User: An arginine on a helix of my target hydrogen-bonds to the backbone of both CDR1 and CDR3 of a nanobody. The target is a DUF4258 domain-containing protein from Candidatus Woesearchaeota, possibly just one domain of it.

Target: MSLRDKILGSEHVRERMEQRNISEKDIDAALNGEEISLDNGSTLRVGEVGDRHPSVVGDDITDYTVFNMTHKELVRYKRKHGAK

Starting nanobody: EVQLVESGGGLVEAGGSLRLSCVASGLTRSLLLMAWFRQVPGQEREFVSHINLYIGLTYYADSVKGRFTISRDNAKNAMYLQMNELKPDDTAVYYCAAAPQSSDDSPSPESWNFWGQGTQVTVSS

Predicted structure:
């Protein structure tokens, strides 16, 4: 089962996609986007679709969720973590 | 449907500390962000801080940066505000707020969908 299939098969993810107006194409953009390791060991994957940054958080061990980051949030996140 | 309940307010002398808590219940898995706002009677609600519940990204109003720390405990559906070096100007009713999505205008109260009842913080000089 591919990562894409795991994510899109999750009831929680599907509910968040509907709530947050995130399409399957947005999920594909996130999965093909930049990977950023989080402090808790999971991975943030960030796409770019126009001005939106569809994002997937999680890994094979933890549950996944999806949300849009704003451009402002992404710049701030990278600044905080990029200064390392 | 989400309910938010604040606690931890009280009376404290200037220079002191307080810790506020906010517990969320109901459809909490739908939330992405939680925030603290504060309000002095006759003024609009003022943004204090917010946190992304999944990636931990925090943001602070300039007036509290370095003195206040926002944190969360997702297992308890809770958010906290540690307030240090309190000043009389920090006196206000503090509100917990939550949203299902990010917004470019997060300091605006209109960007937040769910609100608690508020908890009074009074800082004496």
């Amino acid at each position: 089962m591919s990562l894409r299939d795991k994510i899109l098969g999750s009831e929680h993810v599907r509910e968040r996609m509907e709530q947050r107006n995130i399409s399957e194409k947005d999920i594909d953009a996130a999965l093909n986007g930049e990977e950023i390791s989080l402090d808790n060991g999971s991975t943030l994957r960030v796409g770019e679709v126009g001005d939106r940054h569809p994002s997937v958080v999680g890994d094979d061990i933890t549950d996944y969720t999806v949300f849009n980051m704003t451009h402002k949030e992404l710049v701030r996140y990278k600044r905080k973590h990029g200064a390392k | 449907e989400v309910q938010l309940v604040e606690s931890g307010g009280g009376l404290v002398e200037a220079g002191g500390s307080l810790r506020l808590s906010c517990v969320a219940s109901g459809l909490t898995r739908s939330l992405l962000l939680m925030a603290w706002f504060r309000q002095v009677p006759g003024q609009e609600r003022e943004f204090v801080s917010h946190i992304n519940l999944y990636i931990g990204l925090t943001y602070y109003a300039d007036s509290v940066k370095g003195r206040f720390t926002i944190s969360r405990d997702n297992a308890k559906n809770a958010m906290y505000l540690q307030m240090n070096e309190l000043k009389p100007d920090d006196t206000a009713v503090y509100y917990c707020a939550a949203a299902p999505q990010s917004s470019d205008d997060s300091p605006s109260p209109e960007s937040w969908n769910f609100w608690g009842q508020g908890t009074q913080v009074t800082v004496s000089s």

How does the rest fit?

Advisor: That arginine is the target's R20, numbering each chain sequentially rather than by an antibody scheme. CDR2 lies against the target's strands and the helix bearing E73, R76 and Y77. All structures here are predicted, and each effect comes from comparing computed interfaces, not from measurement.

User: What does T28→V/P100→L do to the nanobody?

Advisor: It is predicted to be helpful and becomes the working design. In CDR3, leucine keeps proline's backbone hydrogen bond to the target's R20 and adds packing against Q19. Position 28 in CDR1 makes no lasting contact either way. The binder's D104 gains a hydrogen bond while its R29 loses one. Leucine's extra reach may explain the gain, though neither mutation is isolated.

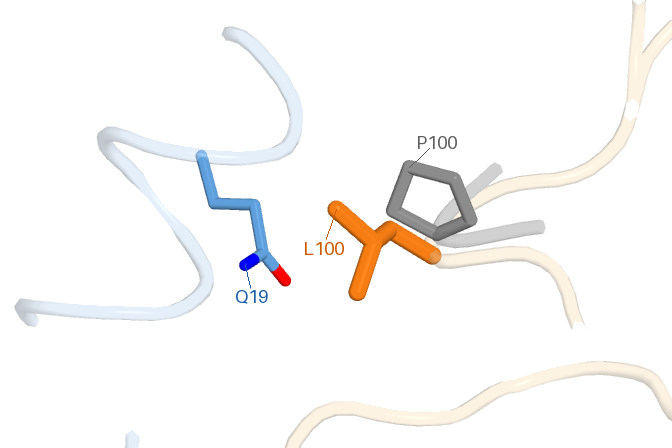
P100→L beside the target's Q19, with the old side chain gray, the new one orange and target residues blue. Here and below, any dashes link polar atoms that lie close in one sampled model; the text goes by what most predictions agree on, which may be fewer bonds.

User: And N52→Q/S106→L?

Advisor: The calculation favors this mutant, so both mutations join the working design. Glutamine in CDR2 only grazes the target's F67, as asparagine does, and leucine in CDR3 brushes the target's E73, where serine has no stable contact. Such faint contacts don't explain the improvement.

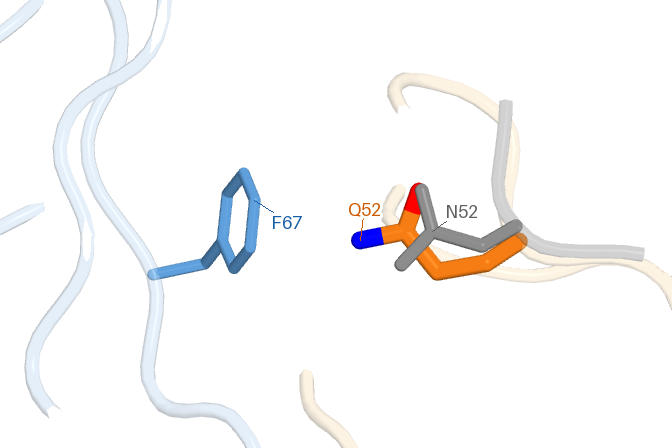
N52→Q near the target's F67.

User: What about I55→S/L57→N in CDR2?

Advisor: That is predicted to be very harmful, and no reliable complex emerges. In the working design, I55 nestles against the target's L44, M69 and Y77, while L57 lies along E73, R76 and Y77. Smaller polar side chains probably cover this largely nonpolar surface poorly.

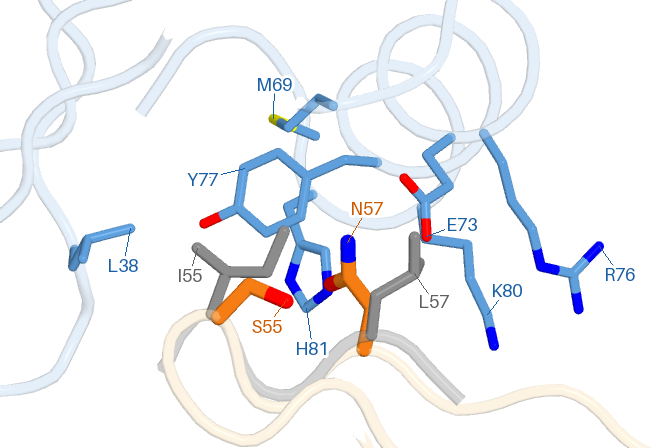
I55→S/L57→N laid onto the earlier pose, near the target's M69, E73, R76 and Y77.

User: S30→D/L32→Q, in CDR1?

Advisor: Strongly disfavored by the calculation. Aspartate keeps the backbone bond to the target's R20, adds a salt bridge to R16 and contacts Q19. Glutamine stays against the target's F67 and hydrogen-bonds to the N68 backbone. However, the binder's R29 loses a salt bridge to the target's D63, and its I55 and D104 lose packing. The new polar bonds apparently don't compensate.

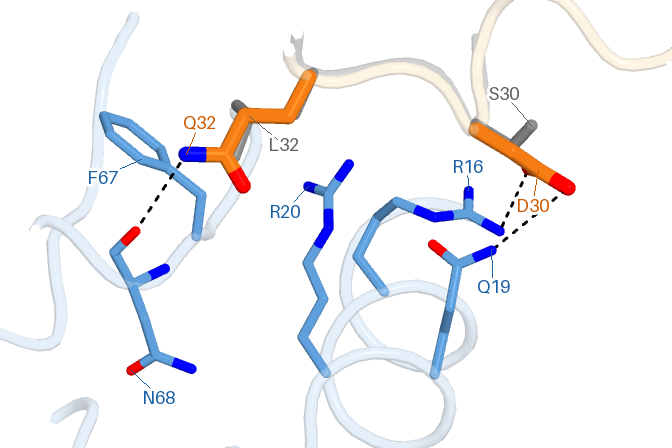
S30→D/L32→Q with the target's R16, Q19, R20, F67 and N68.

User: How does I55→T/L57→I/Y59→L/S102→N fare?

Advisor: It is predicted to do great harm, leaving the binder's placement uncertain. The mutations alter CDR2's nonpolar core, the tyrosine resting on the target's R76 and the serine bonded to its E73. Threonine resembles isoleucine in branching but is smaller and more polar, which may matter, although blame can't be assigned.

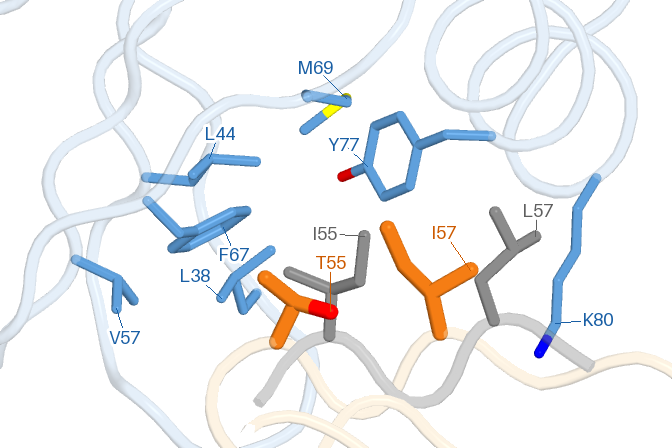
I55→T/L57→I among the target's L44, M69 and Y77.

User: Take S30→Y/Y54→T/L100→S/S103→Q.

Advisor: The calculation heavily disfavors it. Y30 picks up the target's Q19, but S100 gives up both Q19 and the backbone bond to R20. T54 reaches the target's F67 but not T65, whereas tyrosine spans both. Position 103 still just skims the target's T70. The binder's I55 also leaves L44 and M69, so lost packing is a plausible cause.

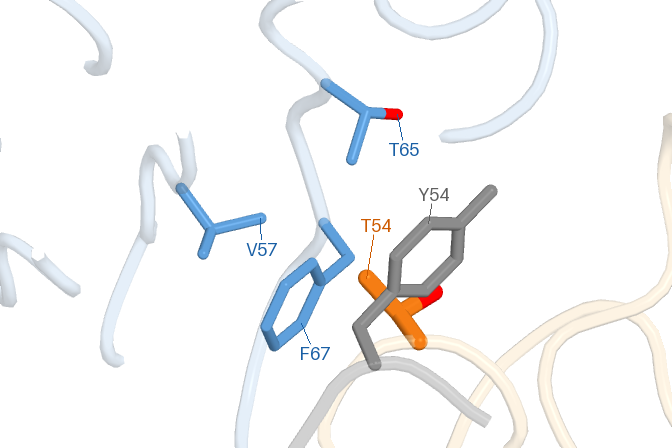
Y54→T beside the target's V57, T65 and F67.

User: What happens with L31→K/Q101→Y?

Advisor: Severe harm is predicted, with no trustworthy binding position. Both original residues only lightly touch the target's R20, so their contacts explain little. Lysine might be repelled by that arginine, or tyrosine might crowd it.

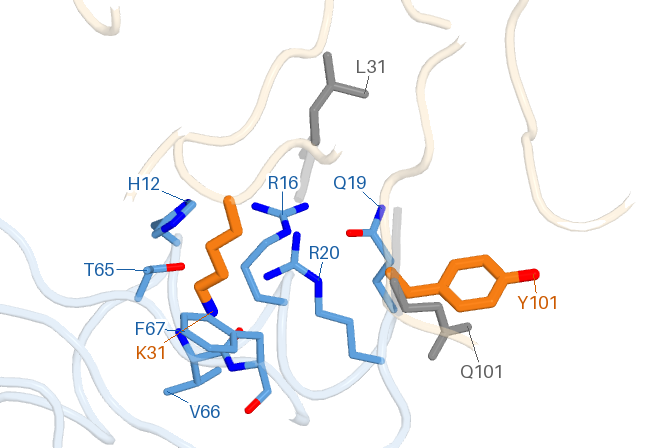
L31→K/Q101→Y laid onto the earlier pose, near the target's R16, Q19 and R20.

User: And L57→F/L106→Q?

Advisor: This mutant is sharply disfavored by the calculation. Phenylalanine retains the target's R76 and Y77 but trades E73 for K80, and Q106 loses leucine's slight touch on E73. The binder's Y54 and I55 shed packing, and its T58 loses a hydrogen bond to the target's K80. The larger ring may displace CDR2.

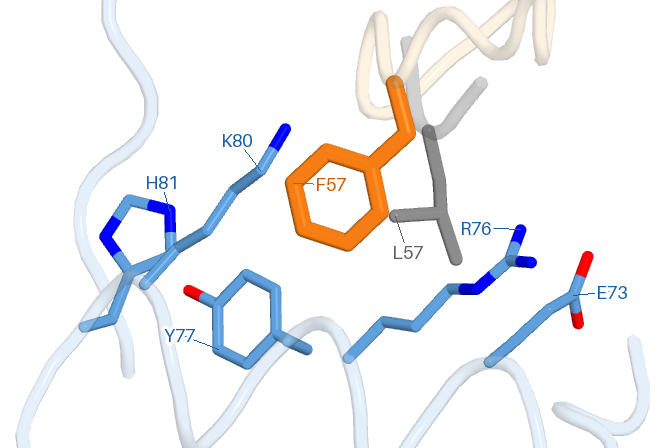
L57→F against the target's E73, R76, Y77 and K80.

User: What of S30→A/L57→I/Y59→D/D104→G?

Advisor: It is predicted to be highly harmful. Alanine preserves the backbone bond to the target's R20, and D59 replaces tyrosine's packing on the target's R76 with a salt bridge. But I57 loses R76, G104 loses the target's T70, and the binder's T58 releases K80. An exposed charge pair may be poor payment for that much contact.

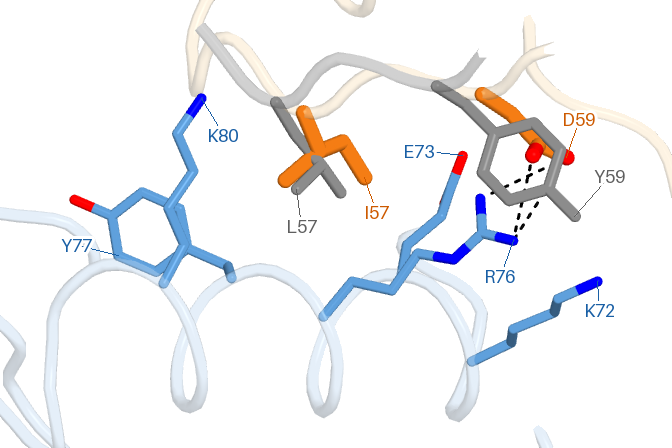
L57→I/Y59→D with the target's E73, R76 and Y77.

User: I55→G/D104→A?

Advisor: Strongly disfavored, and the calculation finds no dependable pose. Glycine removes the side chain lying against the target's L44, M69 and Y77, while alanine shortens the one on T70. An unfilled nonpolar patch would fit the earlier mutants at position 55.

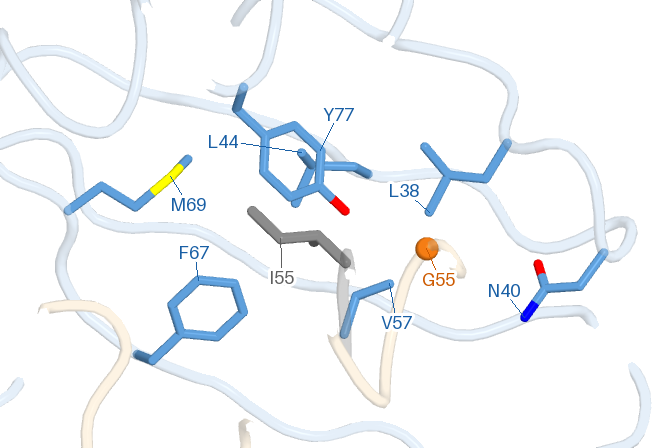
I55→G facing the target's L44, M69 and Y77.

User: How about S30→G/L32→Q/L100→P/D104→Y?

Advisor: The prediction is that it does major harm, and the docking becomes unreliable. It changes both residues whose backbones hold the target's R20, plus those resting on F67 and T70. Proline at 100 is compatible with the starting complex, so that reversion alone seems an unlikely explanation.

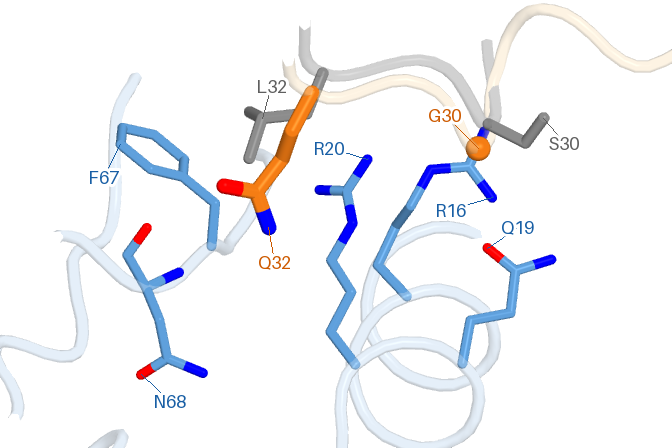
L32→Q/S30→G near the target's R20, F67 and N68.

User: What does Y59→G/S102→R give?

Advisor: A mutant the calculation disfavors by a wide margin. Arginine turns serine's hydrogen bond with the target's E73 into a salt bridge, and the binder's Q52 also bonds to E73. Glycine, though, abandons the target's R76, and the binder's I55, T58 and D104 each lose contact. Matching charges apparently can't make up for the looser fit.

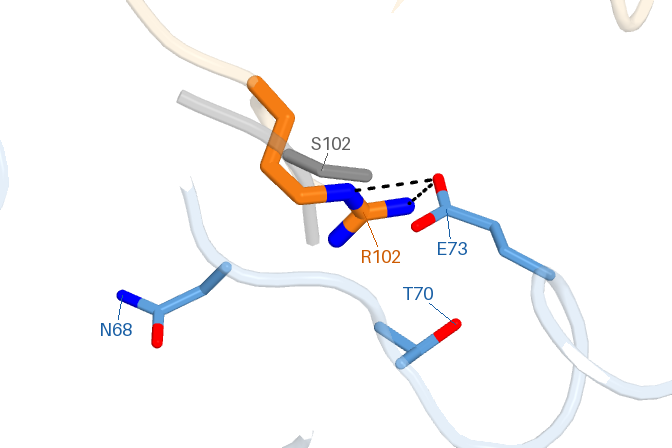
S102→R with the target's N68, T70 and E73.

User: Consider L33→K/Y54→W/L100→T/D104→H.

Advisor: It is predicted to be very harmful, with no convincing arrangement of the chains. L33 only grazes the target's E73, but the other positions supply packing on T65, F67, Q19 and T70. Tryptophan may be too bulky against the strands, though any of these mutations could contribute.

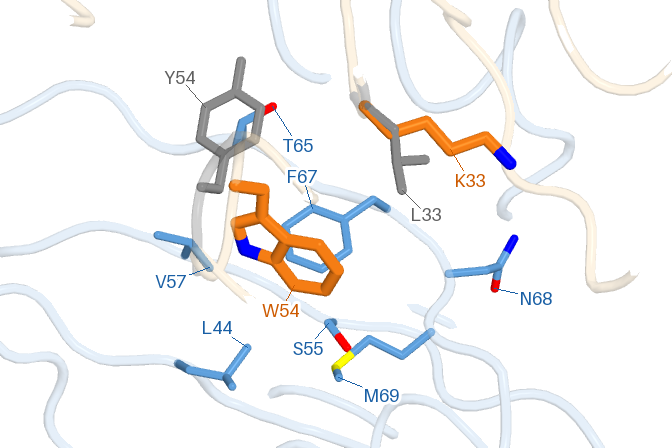
Y54→W/L33→K laid onto the earlier pose, near the target's V57, T65 and F67.

User: And L57→E/L100→V/S102→N/S103→T?

Advisor: The calculation disfavors it strongly. Glutamate keeps the target's Y77 and bonds to K80 and H81, but leaves E73 and R76. Valine loses the target's Q19. N102 keeps the bond to E73 and adds packing on T70, which position 103 still merely brushes. The binder's Y54, I55 and T58 lose contacts just as with F57, suggesting a similar shift of CDR2.

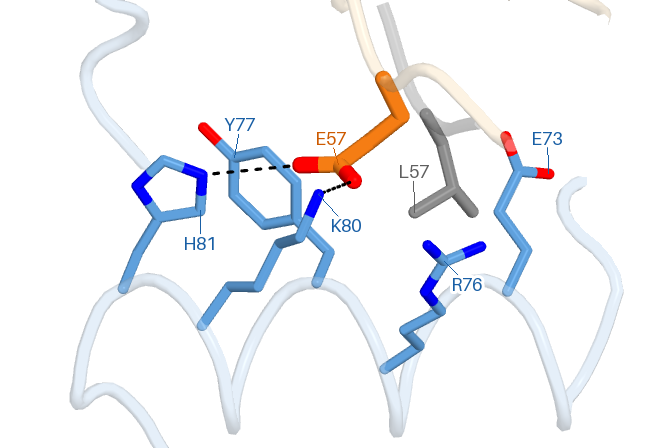
L57→E among the target's E73, R76, Y77, K80 and H81.

User: What about Y59→Q/Q101→N/S102→T/P107→H?

Advisor: This is predicted to be helpful, and all four mutations enter the working design. Threonine keeps serine's hydrogen bond to the target's E73 and also packs against it, plausibly through its extra methyl group. N101 settles onto the target's R20, which glutamine only skims, and the binder's L32 now meets R20 too. Q59 maintains tyrosine's packing on the target's R76, and position 107 remains without steady contact. The snugger fit may be responsible, but the credit is shared.

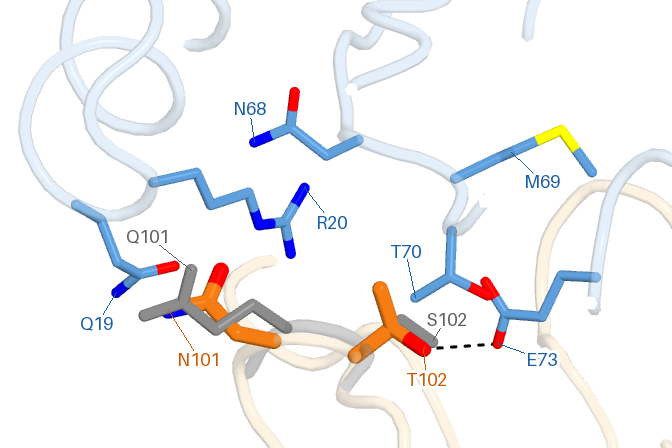
S102→T/Q101→N with the target's R20, T70 and E73.

User: How does L32→I/L57→W/L100→H/N101→W do?

Advisor: It is predicted to be severely harmful and yields no credible complex. L32, L100 and N101 surround the target's R20, and L57 lies on the helix carrying Y77. Large rings and a differently branched side chain may not fit these occupied spaces.

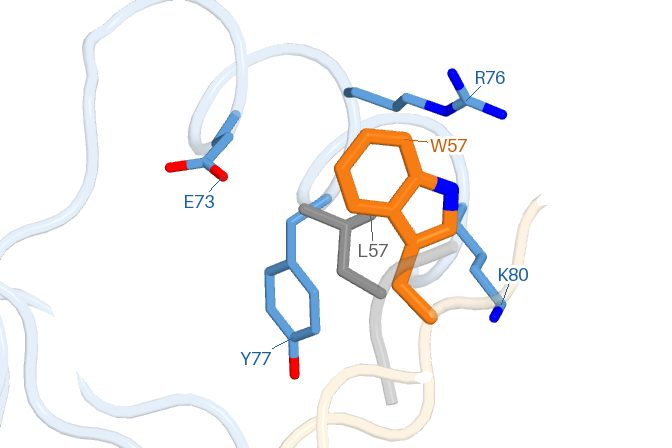
L57→W beside the target's E73, R76, Y77 and K80.

User: L32→F/L57→F?

Advisor: Heavily disfavored by the calculation, again without a reliable pose. L32 contacts the target's R20 and F67, and L57 its E73, R76 and Y77. Phenylalanine is nonpolar like leucine, so size and shape are the likelier problem.

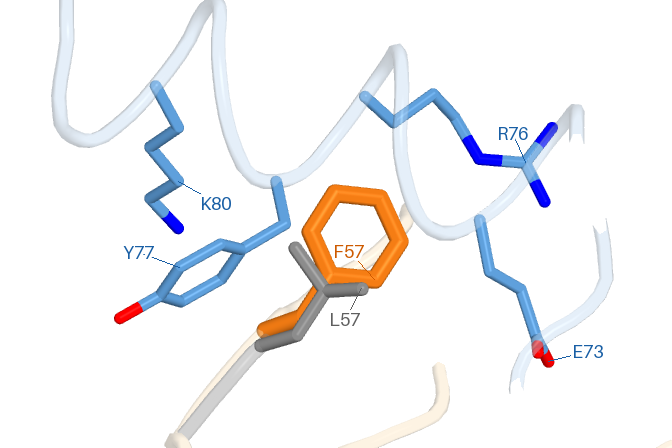
L57→F near the target's E73, R76, Y77 and K80.

User: And L31→I/Q59→Y/L106→S/S108→K?

Advisor: That is predicted to be harmless but no real gain, so the working design stays. I31 grazes the target's R20 as leucine does, and tyrosine rests on R76 as glutamine does. Position 106 loses its faint touch on the target's E73, 108 stays out of contact, and the binder's L32 slips off R20. These positions seem to allow some latitude, which points to F57 as the likelier trouble in L57→F/L106→Q.

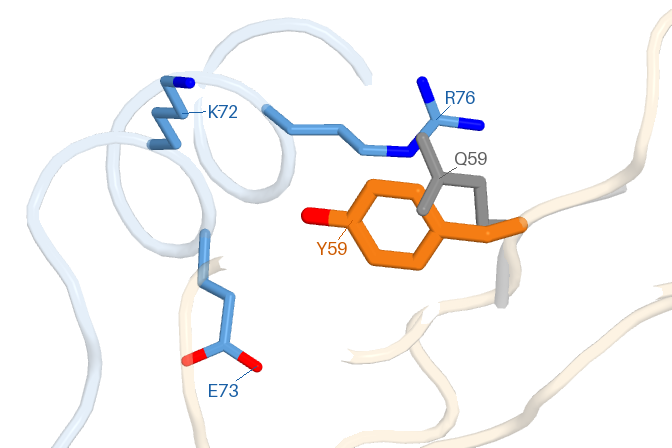
Q59→Y with the target's K72, E73 and R76.

User: Which design comes out best?

Advisor: The one carrying T28→V/N52→Q/Y59→Q/P100→L/Q101→N/S102→T/S106→L/P107→H. The calculation greatly favors it over the start and models its interface confidently, though whether it really binds is unknown.

Final nanobody: EVQLVESGGGLVEAGGSLRLSCVASGLVRSLLLMAWFRQVPGQEREFVSHIQLYIGLTQYADSVKGRFTISRDNAKNAMYLQMNELKPDDTAVYYCAAALNTSDDLHSPESWNFWGQGTQVTVSS

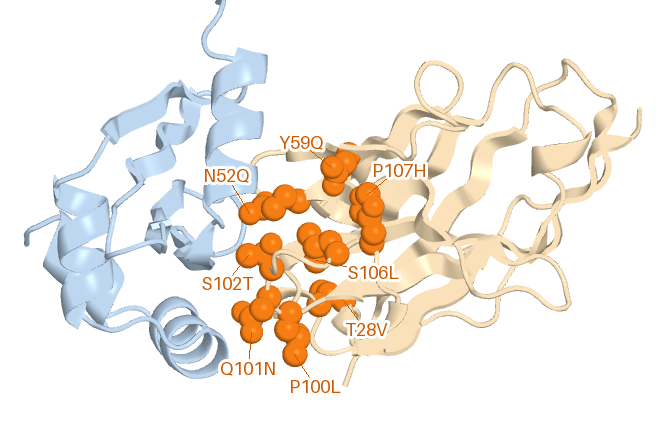
The final complex, target pale blue and binder pale orange, with side chains that differ from the start as orange spheres.

User: So what does this target want from a binder?

Advisor: The predictions favor a close-fitting CDR2: isoleucine at 55 against the target's L44, M69 and Y77, leucine at 57 along its E73, R76 and Y77, and tyrosine at 54 across its T65 and F67. The binder's T58 hydrogen-bonds to the target's K80, and either glutamine or tyrosine at 59 covers R76.

Around the target's R20, they favor backbone hydrogen bonds from binder positions 30 and 100, leucines at 32 and 100, and asparagine at 101. A small hydroxyl-bearing residue at 102, threonine in the best design, suits the target's E73, with the binder's D104 kept against T70.

They disfavor mutants that shrink I55 or make it polar, replace L32, Y54, L57 or D104, or gain salt bridges at the expense of packing. Since every mutant combines mutations, these preferences for individual positions remain inferences.